A tyrosine on a loop of the target, an ArsR family transcriptional regulator from unclassified Candidatus Bathyarchaeota, is met by all three binding loops (CDRs) of our starting nanobody. More aromatic rings and a few lysines lie around it. Every structure and change in binding described here comes from computation, with nothing measured.

The target, possibly one domain of the full protein: MGRRRLVFDYRSWKARVVAMELTSKLGRAIIGRMREKTYITASQLARDLNAPLPTVLYHLTRLRIAGLVEMYRGYGKRFRPVIYYKLSPSEVVIDLGGEKIERGGEGENRDRGGCDRERRGSKL

The starting nanobody: QVQLVETGGGLVQPGGSLRLSCTASGFTIKYEFLTWYRQAPGKQRELVAVIYPDDGSTNYTDSVRGRFTISRDNTKNMVYLQMNSLKPEDTAVYYCNVPTLRSWGQGTQVTVSS

A model of the two together, with the target as the first chain:
């Protein structure tokens, strides 16, 4: 699977940020647009989504601190420094912590995403 | 394994030309922010040229504008830098890069000397 995967414990503040952004219409629209454009500026997002720039920046900041969005330095058309935003993962998993039993026949690899949560073995 | 490998450098006389190649493996360059940098002895790396991912347009630092051309071949997963009208001040190690790469490759040495 050639996708980056982040795993957050359901009790974590990062899981809470993800839930809040997916509840927000603008939060979902930002994620959707960023899936269509690999690198995008906050101003481009604001124009594309017809949303106030400060509001877009608020959502981008929350997504960034939760690890879903990364910032990259780039250059505008007159070689001026600009910040580009990119979605970091293709998949986010909220781990409820309940299933530690290995499943027969599944064949899926163990997820070891950006979350520090890790299974230590099987549970019956 | 994510990797960028630069080739095509060499020794050339002033006014000459070279074409640098950058082979990408482990990822596709199609939607990436593609850049060339150079580093002369005792100096910091400086941006030389860029391809923007949104529209594929290009830009250059003033010292190379009109002489250098950045391009890409998405089917071969390669980035190029065509360098014409080379000057002694273009002497440097040249690196290709994308924003998500965390380390620099070895680069390719370009030496412009009579």
């Amino acid at each position: 699977m050639g996708r980056r995967r982040l795993v957050f414990d359901y009790r974590s503040w990062k899981a809470r940020v993800v839930a809040m952004e997916l509840t927000s219409k603008l939060g979902r629209a930002i994620i959707g647009r960023m899936r269509e454009k690999t690198y995008i500026t906050a101003s481009q997002l604001a124009r594309d989504l017809n949303a106030p720039l400060p509001t877009v920046l608020y959502h981008l900041t929350r997504l960034r601190i939760a690890g879903l969005v990364e910032m990259y330095r780039g250059y505008g058309k007159r070689f001026r420094p600009v910040i580009y935003y990119k979605l970091s993962p293709s998949e986010v998993v909220i781990d409820l912590g309940g299933e530690k039993i290995e499943r027969g026949g599944e064949g899926e690899n163990r997820d070891r995403g950006g979350c520090d949560r890790e299974r230590r073995g099987s549970k019956l | 394994q994510v990797q960028l490998v630069e080739t095509g450098g060499g020794l050339v006389q002033p006014g000459g030309s070279l074409r640098l190649s950058c082979t990408a493996s482990g990822f596709t360059i199609k939607y990436e922010f593609l850049t060339w940098y150079r580093q002369a002895p005792g100096k910091q790396r400086e941006l030389v040229a860029v391809i923007y991912p949104d529209d594929g347009s290009t830009n250059y630092t003033d010292s190379v504008r009109g002489r250098f051309t950045i391009s890409r071949d998405n089917t071969k997963n390669m980035v190029y830098l065509q360098m014409n009208s080379l000057k002694p001040e273009d002497t440097a190690v040249y690196y290709c890069n994308v924003p998500t790469l965390r380390s620099w490759g070895q680069g390719t040495q370009v030496t412009v000397s009579s």

Residues are numbered sequentially along each chain, not by an antibody scheme, and all mutations are in the binder. That tyrosine is the target's Tyr39, touched by the binder's Glu32, Phe33, Pro53 and Pro99. On another target loop, Phe79 rests against the binder's Leu47, Val50, Asn59 and Thr61.

The first mutant pairs Tyr52→Trp in CDR2 with Pro99→Leu in CDR3, and is predicted to be a stronger binder. Trp52 keeps a hydrogen bond to the backbone of the target's Tyr75 and now lies against Gly76, Lys77 and Phe79. Leu99 reaches the target's Tyr84 as well as Tyr39 and Tyr72, while the binder's Asp54 gains a salt bridge to Lys77. Both larger side chains may cover the surface better, though their effects can't be separated. This becomes the best design so far.

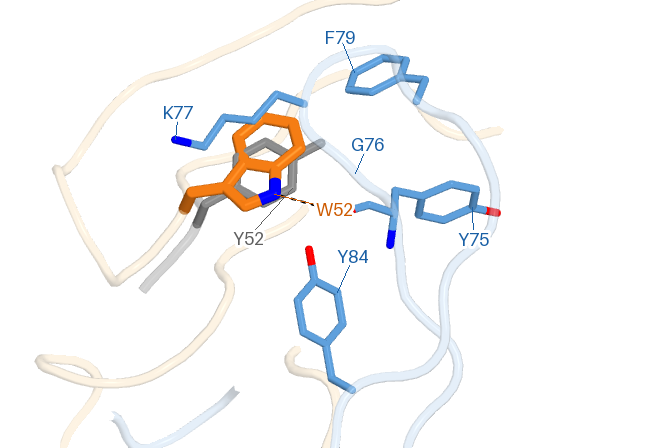
Tyr52→Trp beside the target's Tyr75, Gly76, Lys77, Phe79 and Tyr84, with the old side chain gray, the new one orange and target residues blue. Each close-up shows one of several predicted models, with close polar atoms joined by dashes; only those that persist from model to model count as bonds in the text.

For the Leu99→Tyr mutant, predicted binding strength shrinks sharply. Leucine sits among the target's Tyr39, Tyr72 and Tyr84, but with tyrosine the complex has no reliable arrangement. A long, rigid ring is probably too much for that space, so Leu99 stays.

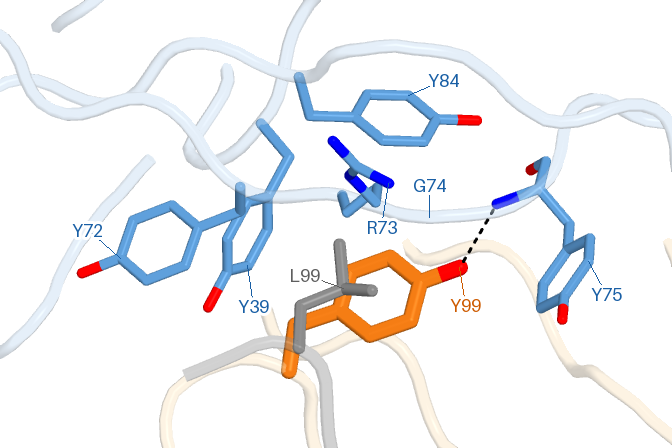
Leu99→Tyr with the target's Tyr39, Tyr72, Tyr75 and Tyr84.

Versus the best design so far, Phe33→Tyr in CDR1 is expected to bind about equally well. The ring still lies against the target's Tyr39 and Tyr84, and now also touches Tyr75 and hydrogen-bonds to its backbone. The binder's Trp52 adds a bond to Tyr84. These gains may merely repay the cost of taking polar groups out of water, and the mutation is not kept.

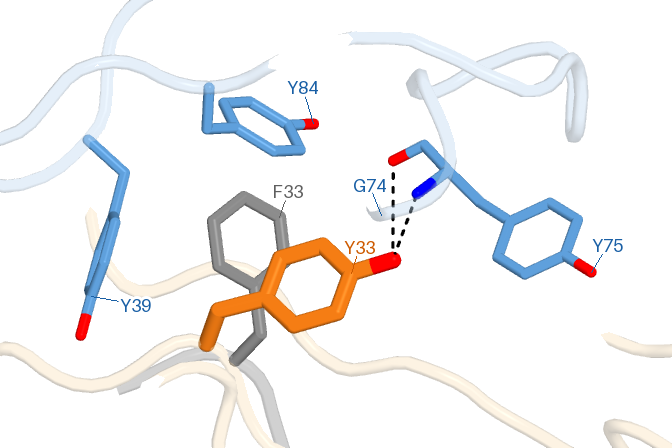
Phe33→Tyr with the target's Tyr39, Gly74, Tyr75 and Tyr84.

Glu32→Phe with Phe33→Val leaves a much weaker binder in the model. Glu32 was hydrogen-bonded to the target's Tyr39, and Phe33 covered Tyr39 and Tyr84; the mutant cannot be placed with confidence. Phenylalanine can't replace that bond and valine has less reach than a ring, so either could be responsible. Both are dropped.

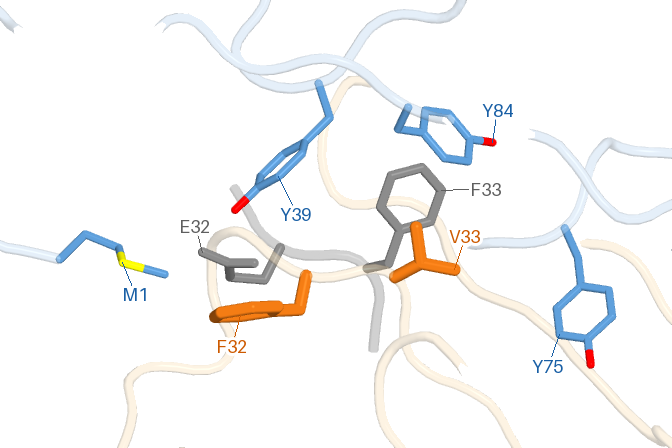
Glu32→Phe and Phe33→Val with the target's Met1, Tyr39, Tyr75 and Tyr84.

With Tyr31→Leu, Phe33→Ile and Asn59→Gly together, computed binding strength grows. Ile33 keeps the contacts with the target's Tyr39 and Tyr84, so a ring is not required here. Leu31 only grazes Thr38, where tyrosine sat snugly, and Gly59 gives up a bond to the Lys77 backbone and most contact with Phe79. The binder's Trp52 trades its bond to the Tyr75 backbone for one to Tyr84, and Asp54 loses its salt bridge to Lys77. These contacts, mostly losses, don't explain the gain, but all three mutations carry forward.

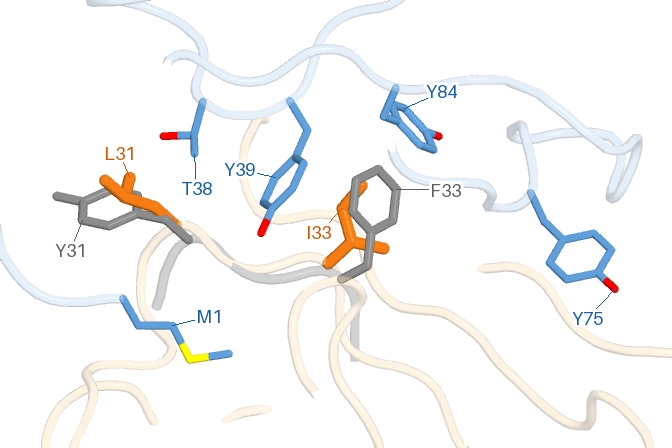
Phe33→Ile and Tyr31→Leu with the target's Met1, Thr38, Tyr39, Tyr75 and Tyr84.

Next, Asp54→Ser with Ser57→Val is predicted to bind far worse. In the best design so far, these CDR2 residues hold two target lysines, Asp54 by a salt bridge to Lys37 and Ser57 by a hydrogen bond to Lys77. The mutant has no convincing binding mode. Losing the charge, the hydroxyl or both may be the cause, and neither mutation stays.

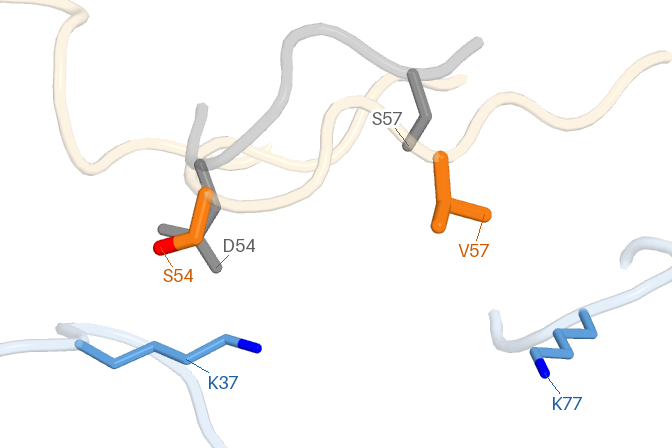
Asp54→Ser and Ser57→Val with the target's Lys37 and Lys77.

The combination of Glu32→Asn, Val50→Ser and Asp55→Val leaves the binder much weaker by prediction. The original residues bonded to the target's Tyr39, leaned on Phe79 and formed a salt bridge with Lys77, respectively. Without them, how the proteins meet is unclear. Removing two negative charges near a lysine-rich site could hurt, as could putting a polar group against Phe79. The set is discarded.

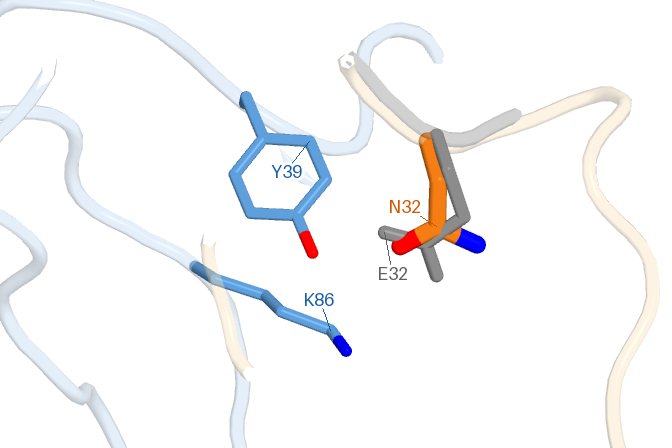
Glu32→Asn, overlaid on the earlier design's pose, with the target's Tyr39 and Lys86.

For the mutant with Ile33→Tyr, Val50→Ile and Gly59→Tyr, modelled binding falls steeply. All three add bulk, at 33 against the target's Tyr39 and Tyr84, and at 50 and 59 near Phe79. No trustworthy complex emerges. Tyr33 was tolerated in an earlier background, so crowding near Phe79 is a reasonable guess. None is kept.

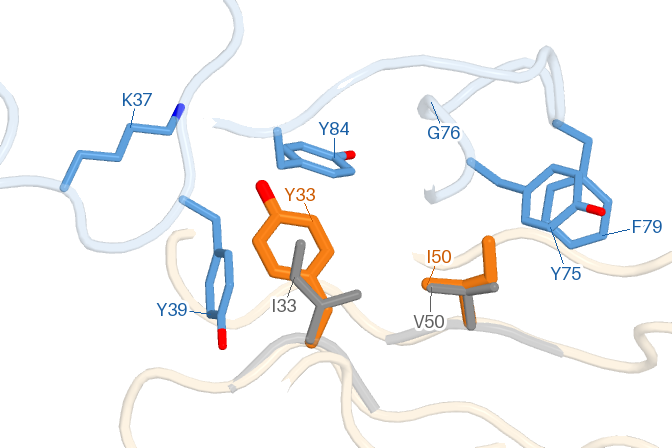
Ile33→Tyr and Val50→Ile, overlaid on the earlier design's pose, with target residues including Tyr39, Phe79 and Tyr84.

On its own, Val50→Tyr is expected to bind far worse than the best design so far. Valine's compact side chain meets the target's Phe79, whereas the tyrosine mutant finds no dependable fit. There is probably no room for a second ring here, and Val50 remains.

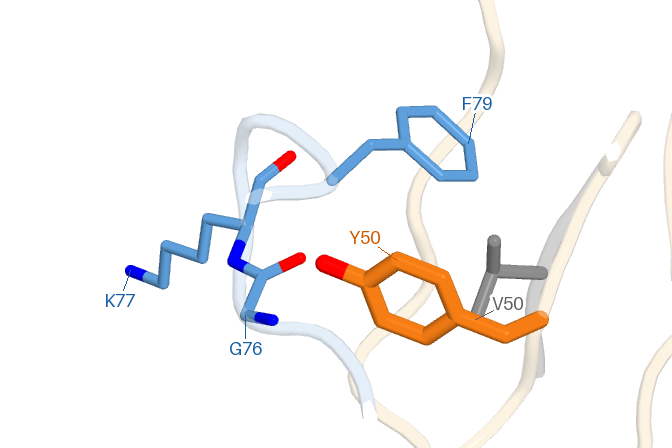
Val50→Tyr with the target's Gly76, Lys77 and Phe79.

Val50→Ile alone leaves an about equally good binder in the prediction. Isoleucine keeps the contact with the target's Phe79 and extends to Tyr75, while the binder's Ser57 loses its bond to Lys77. One extra carbon seems to fit, which suggests that Ile50 alone was not the trouble in the earlier triple mutant. With nothing gained, valine stays.

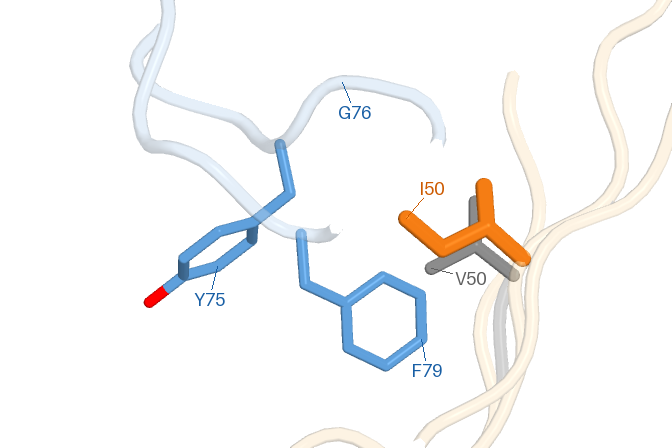
Val50→Ile with the target's Tyr75, Gly76 and Phe79.

With Trp52→Met, Ser57→Tyr and Val98→Glu, predicted binding strength drops a long way. Trp52 lay along the target's Gly76 and Lys77 and bonded to Tyr84, Ser57 bonded to Lys77, and Val98 had no lasting contact. The mutant's position on the target is uncertain. Methionine lacks tryptophan's flat face and hydrogen-bond donor, but the other two mutations could matter as much. All are set aside.

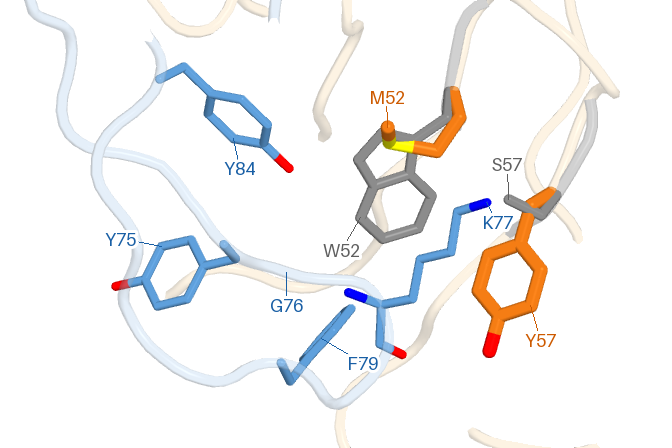
Trp52→Met and Ser57→Tyr, overlaid on the earlier design's pose, with the target's Tyr75, Gly76, Lys77, Phe79 and Tyr84.

Versus the best design so far, Leu34→Val in CDR1 is computed to bind better. Neither side chain is in steady touch with the target, yet the contacts nearby change. The binder's Glu32 gains a salt bridge to the target's Lys86, and Asp54 exchanges its salt bridge with Lys37 for hydrogen bonds to the side chain and backbone of Thr38. The smaller residue may let the loops settle differently. Val34 carries forward.

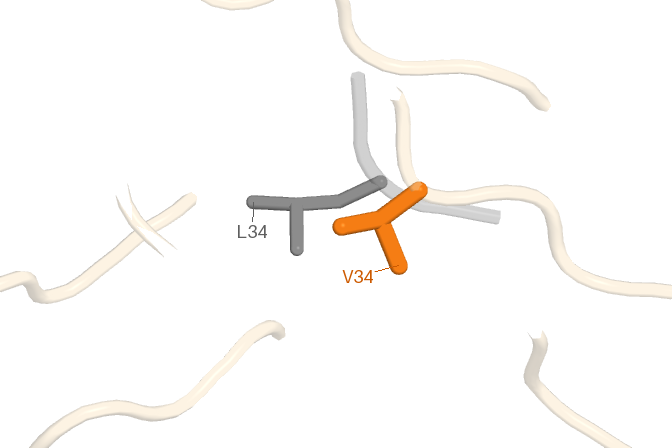
Leu34→Val, with no target residue near enough to be drawn.

Together, Ile33→Ala, Ser57→Asn and Gly59→Leu leave a far weaker binder in the model. Ile33 filled the space by the target's Tyr39 and Tyr84, while Ser57 and Gly59 only brushed Lys77 and Phe79. The mutant yields no credible complex. Alanine may leave a gap and leucine may crowd Phe79, but neither is tested alone. The mutations are dropped.

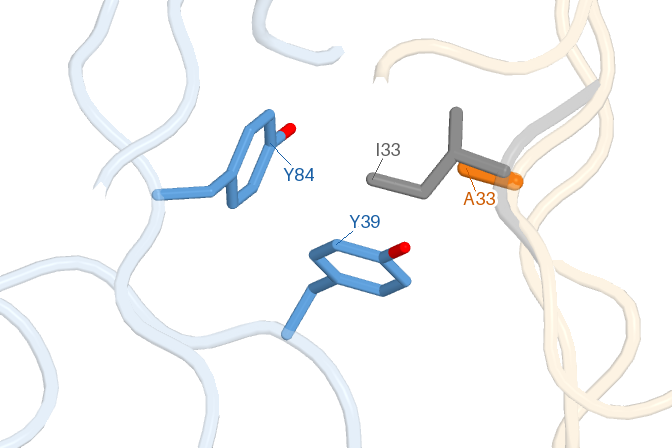
Ile33→Ala, overlaid on the earlier design's pose, with the target's Tyr39 and Tyr84.

For the Ile33→Gln mutant, expected binding strength shrinks. Glutamine hydrogen-bonds to the target's Tyr84 and the Tyr75 backbone, but leaves Tyr39. The binder's Trp52 shifts from Tyr84 toward Tyr75 and Phe79, Glu32 loses its salt bridge, and Asp54 loses its bond to the Thr38 backbone. New hydrogen bonds apparently don't make up for the nonpolar contact with Tyr39 that Phe, Tyr and Ile all provide. Ile33 stays.

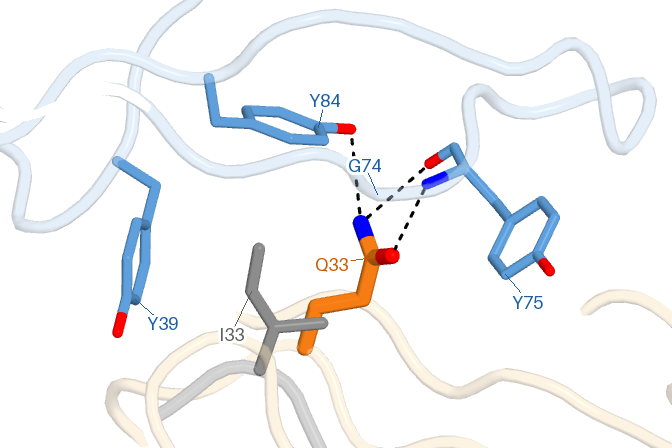
Ile33→Gln with the target's Tyr39, Gly74, Tyr75 and Tyr84.

Ser57→Asn with Leu101→Ile is predicted to bind about as well as the best design so far. Asn57 sits more closely against the target's Lys77, the binder's Asp55 gains a salt bridge to Lys37, and CDR3 position 101 makes no stable contact either way. Asn57 therefore looks an unlikely sole cause of the earlier loss with Ala33 and Leu59. The pair is not adopted.

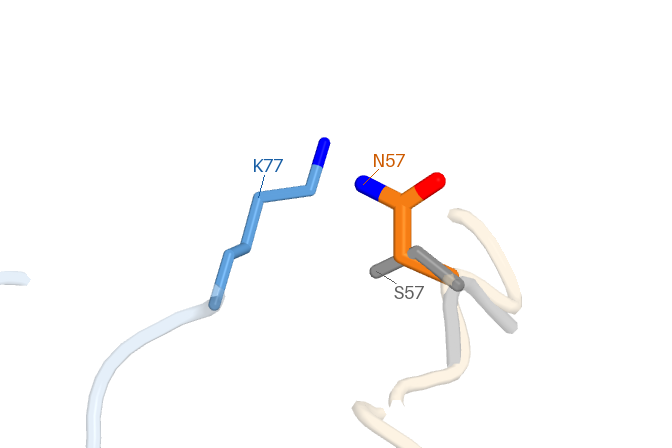
Ser57→Asn beside the target's Lys77.

The mutant with Glu32→His, Ile33→Val and Leu99→Tyr is a much weaker binder by computation. All three original residues touch the target's Tyr39, and Glu32 also pairs with Lys86. The model cannot settle on a placement for the mutant. Tyr99 was already damaging alone, so we learn little about the other two, and none is kept.

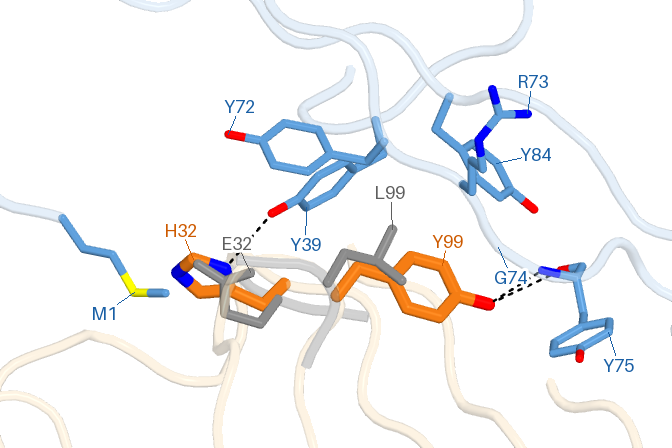
Leu99→Tyr and Glu32→His with target residues including Tyr39, Tyr72 and Tyr84.

With Pro53→Met and Leu99→Pro, predicted binding strength falls sharply. Pro53 lightly touched the target's Thr38 and Tyr39, and Leu99 spanned Tyr39, Tyr72 and Tyr84. No well-defined complex remains. Proline at 99 did not reach Tyr84 in the starting design, but that design still docked, so a bulkier residue or looser loop at 53 may contribute. Both are rejected.

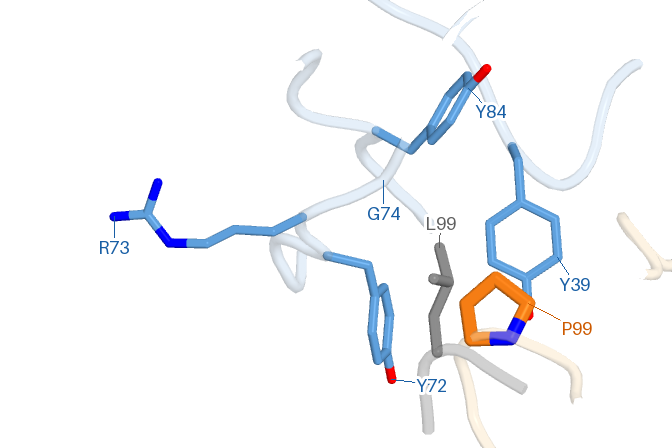
Leu99→Pro with the target's Tyr39, Tyr72, Arg73, Gly74 and Tyr84.

The best design overall carries Tyr31→Leu, Phe33→Ile, Leu34→Val, Tyr52→Trp, Asn59→Gly and Pro99→Leu. It is predicted to bind far better than the start, with moderate confidence in the modelled interface.

Its sequence: QVQLVETGGGLVQPGGSLRLSCTASGFTIKLEIVTWYRQAPGKQRELVAVIWPDDGSTGYTDSVRGRFTISRDNTKNMVYLQMNSLKPEDTAVYYCNVLTLRSWGQGTQVTVSS

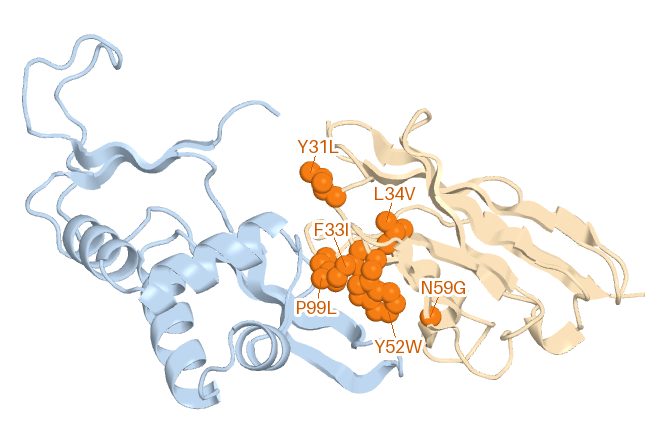
The whole final complex, with the target pale blue, the binder pale orange and side chains that differ from the start as orange spheres.

So what does this target want? The predictions favor nonpolar cover for its tyrosines: binder Ile33 on Tyr39 and Tyr84, and Leu99 on those two and Tyr72, with Thr100 alongside. The target's Phe79 suits a compact valine or isoleucine at binder position 50, supported by the framework's Leu47 and Thr61. Trp52 offers a flat face to the target's Gly76 and Lys77 and a hydrogen bond to Tyr84, and Val34 seems to help indirectly.

The favored designs also keep acidic residues around these contacts, with binder Glu32 meeting the target's Tyr39 and Lys86, and Asp54 meeting Thr38. The clearest things to avoid are tyrosine at 50 or 99 and glutamine at 33. Replacing the acids or enlarging Gly59 also goes with much weaker predicted binding, though only ever in combination with other mutations.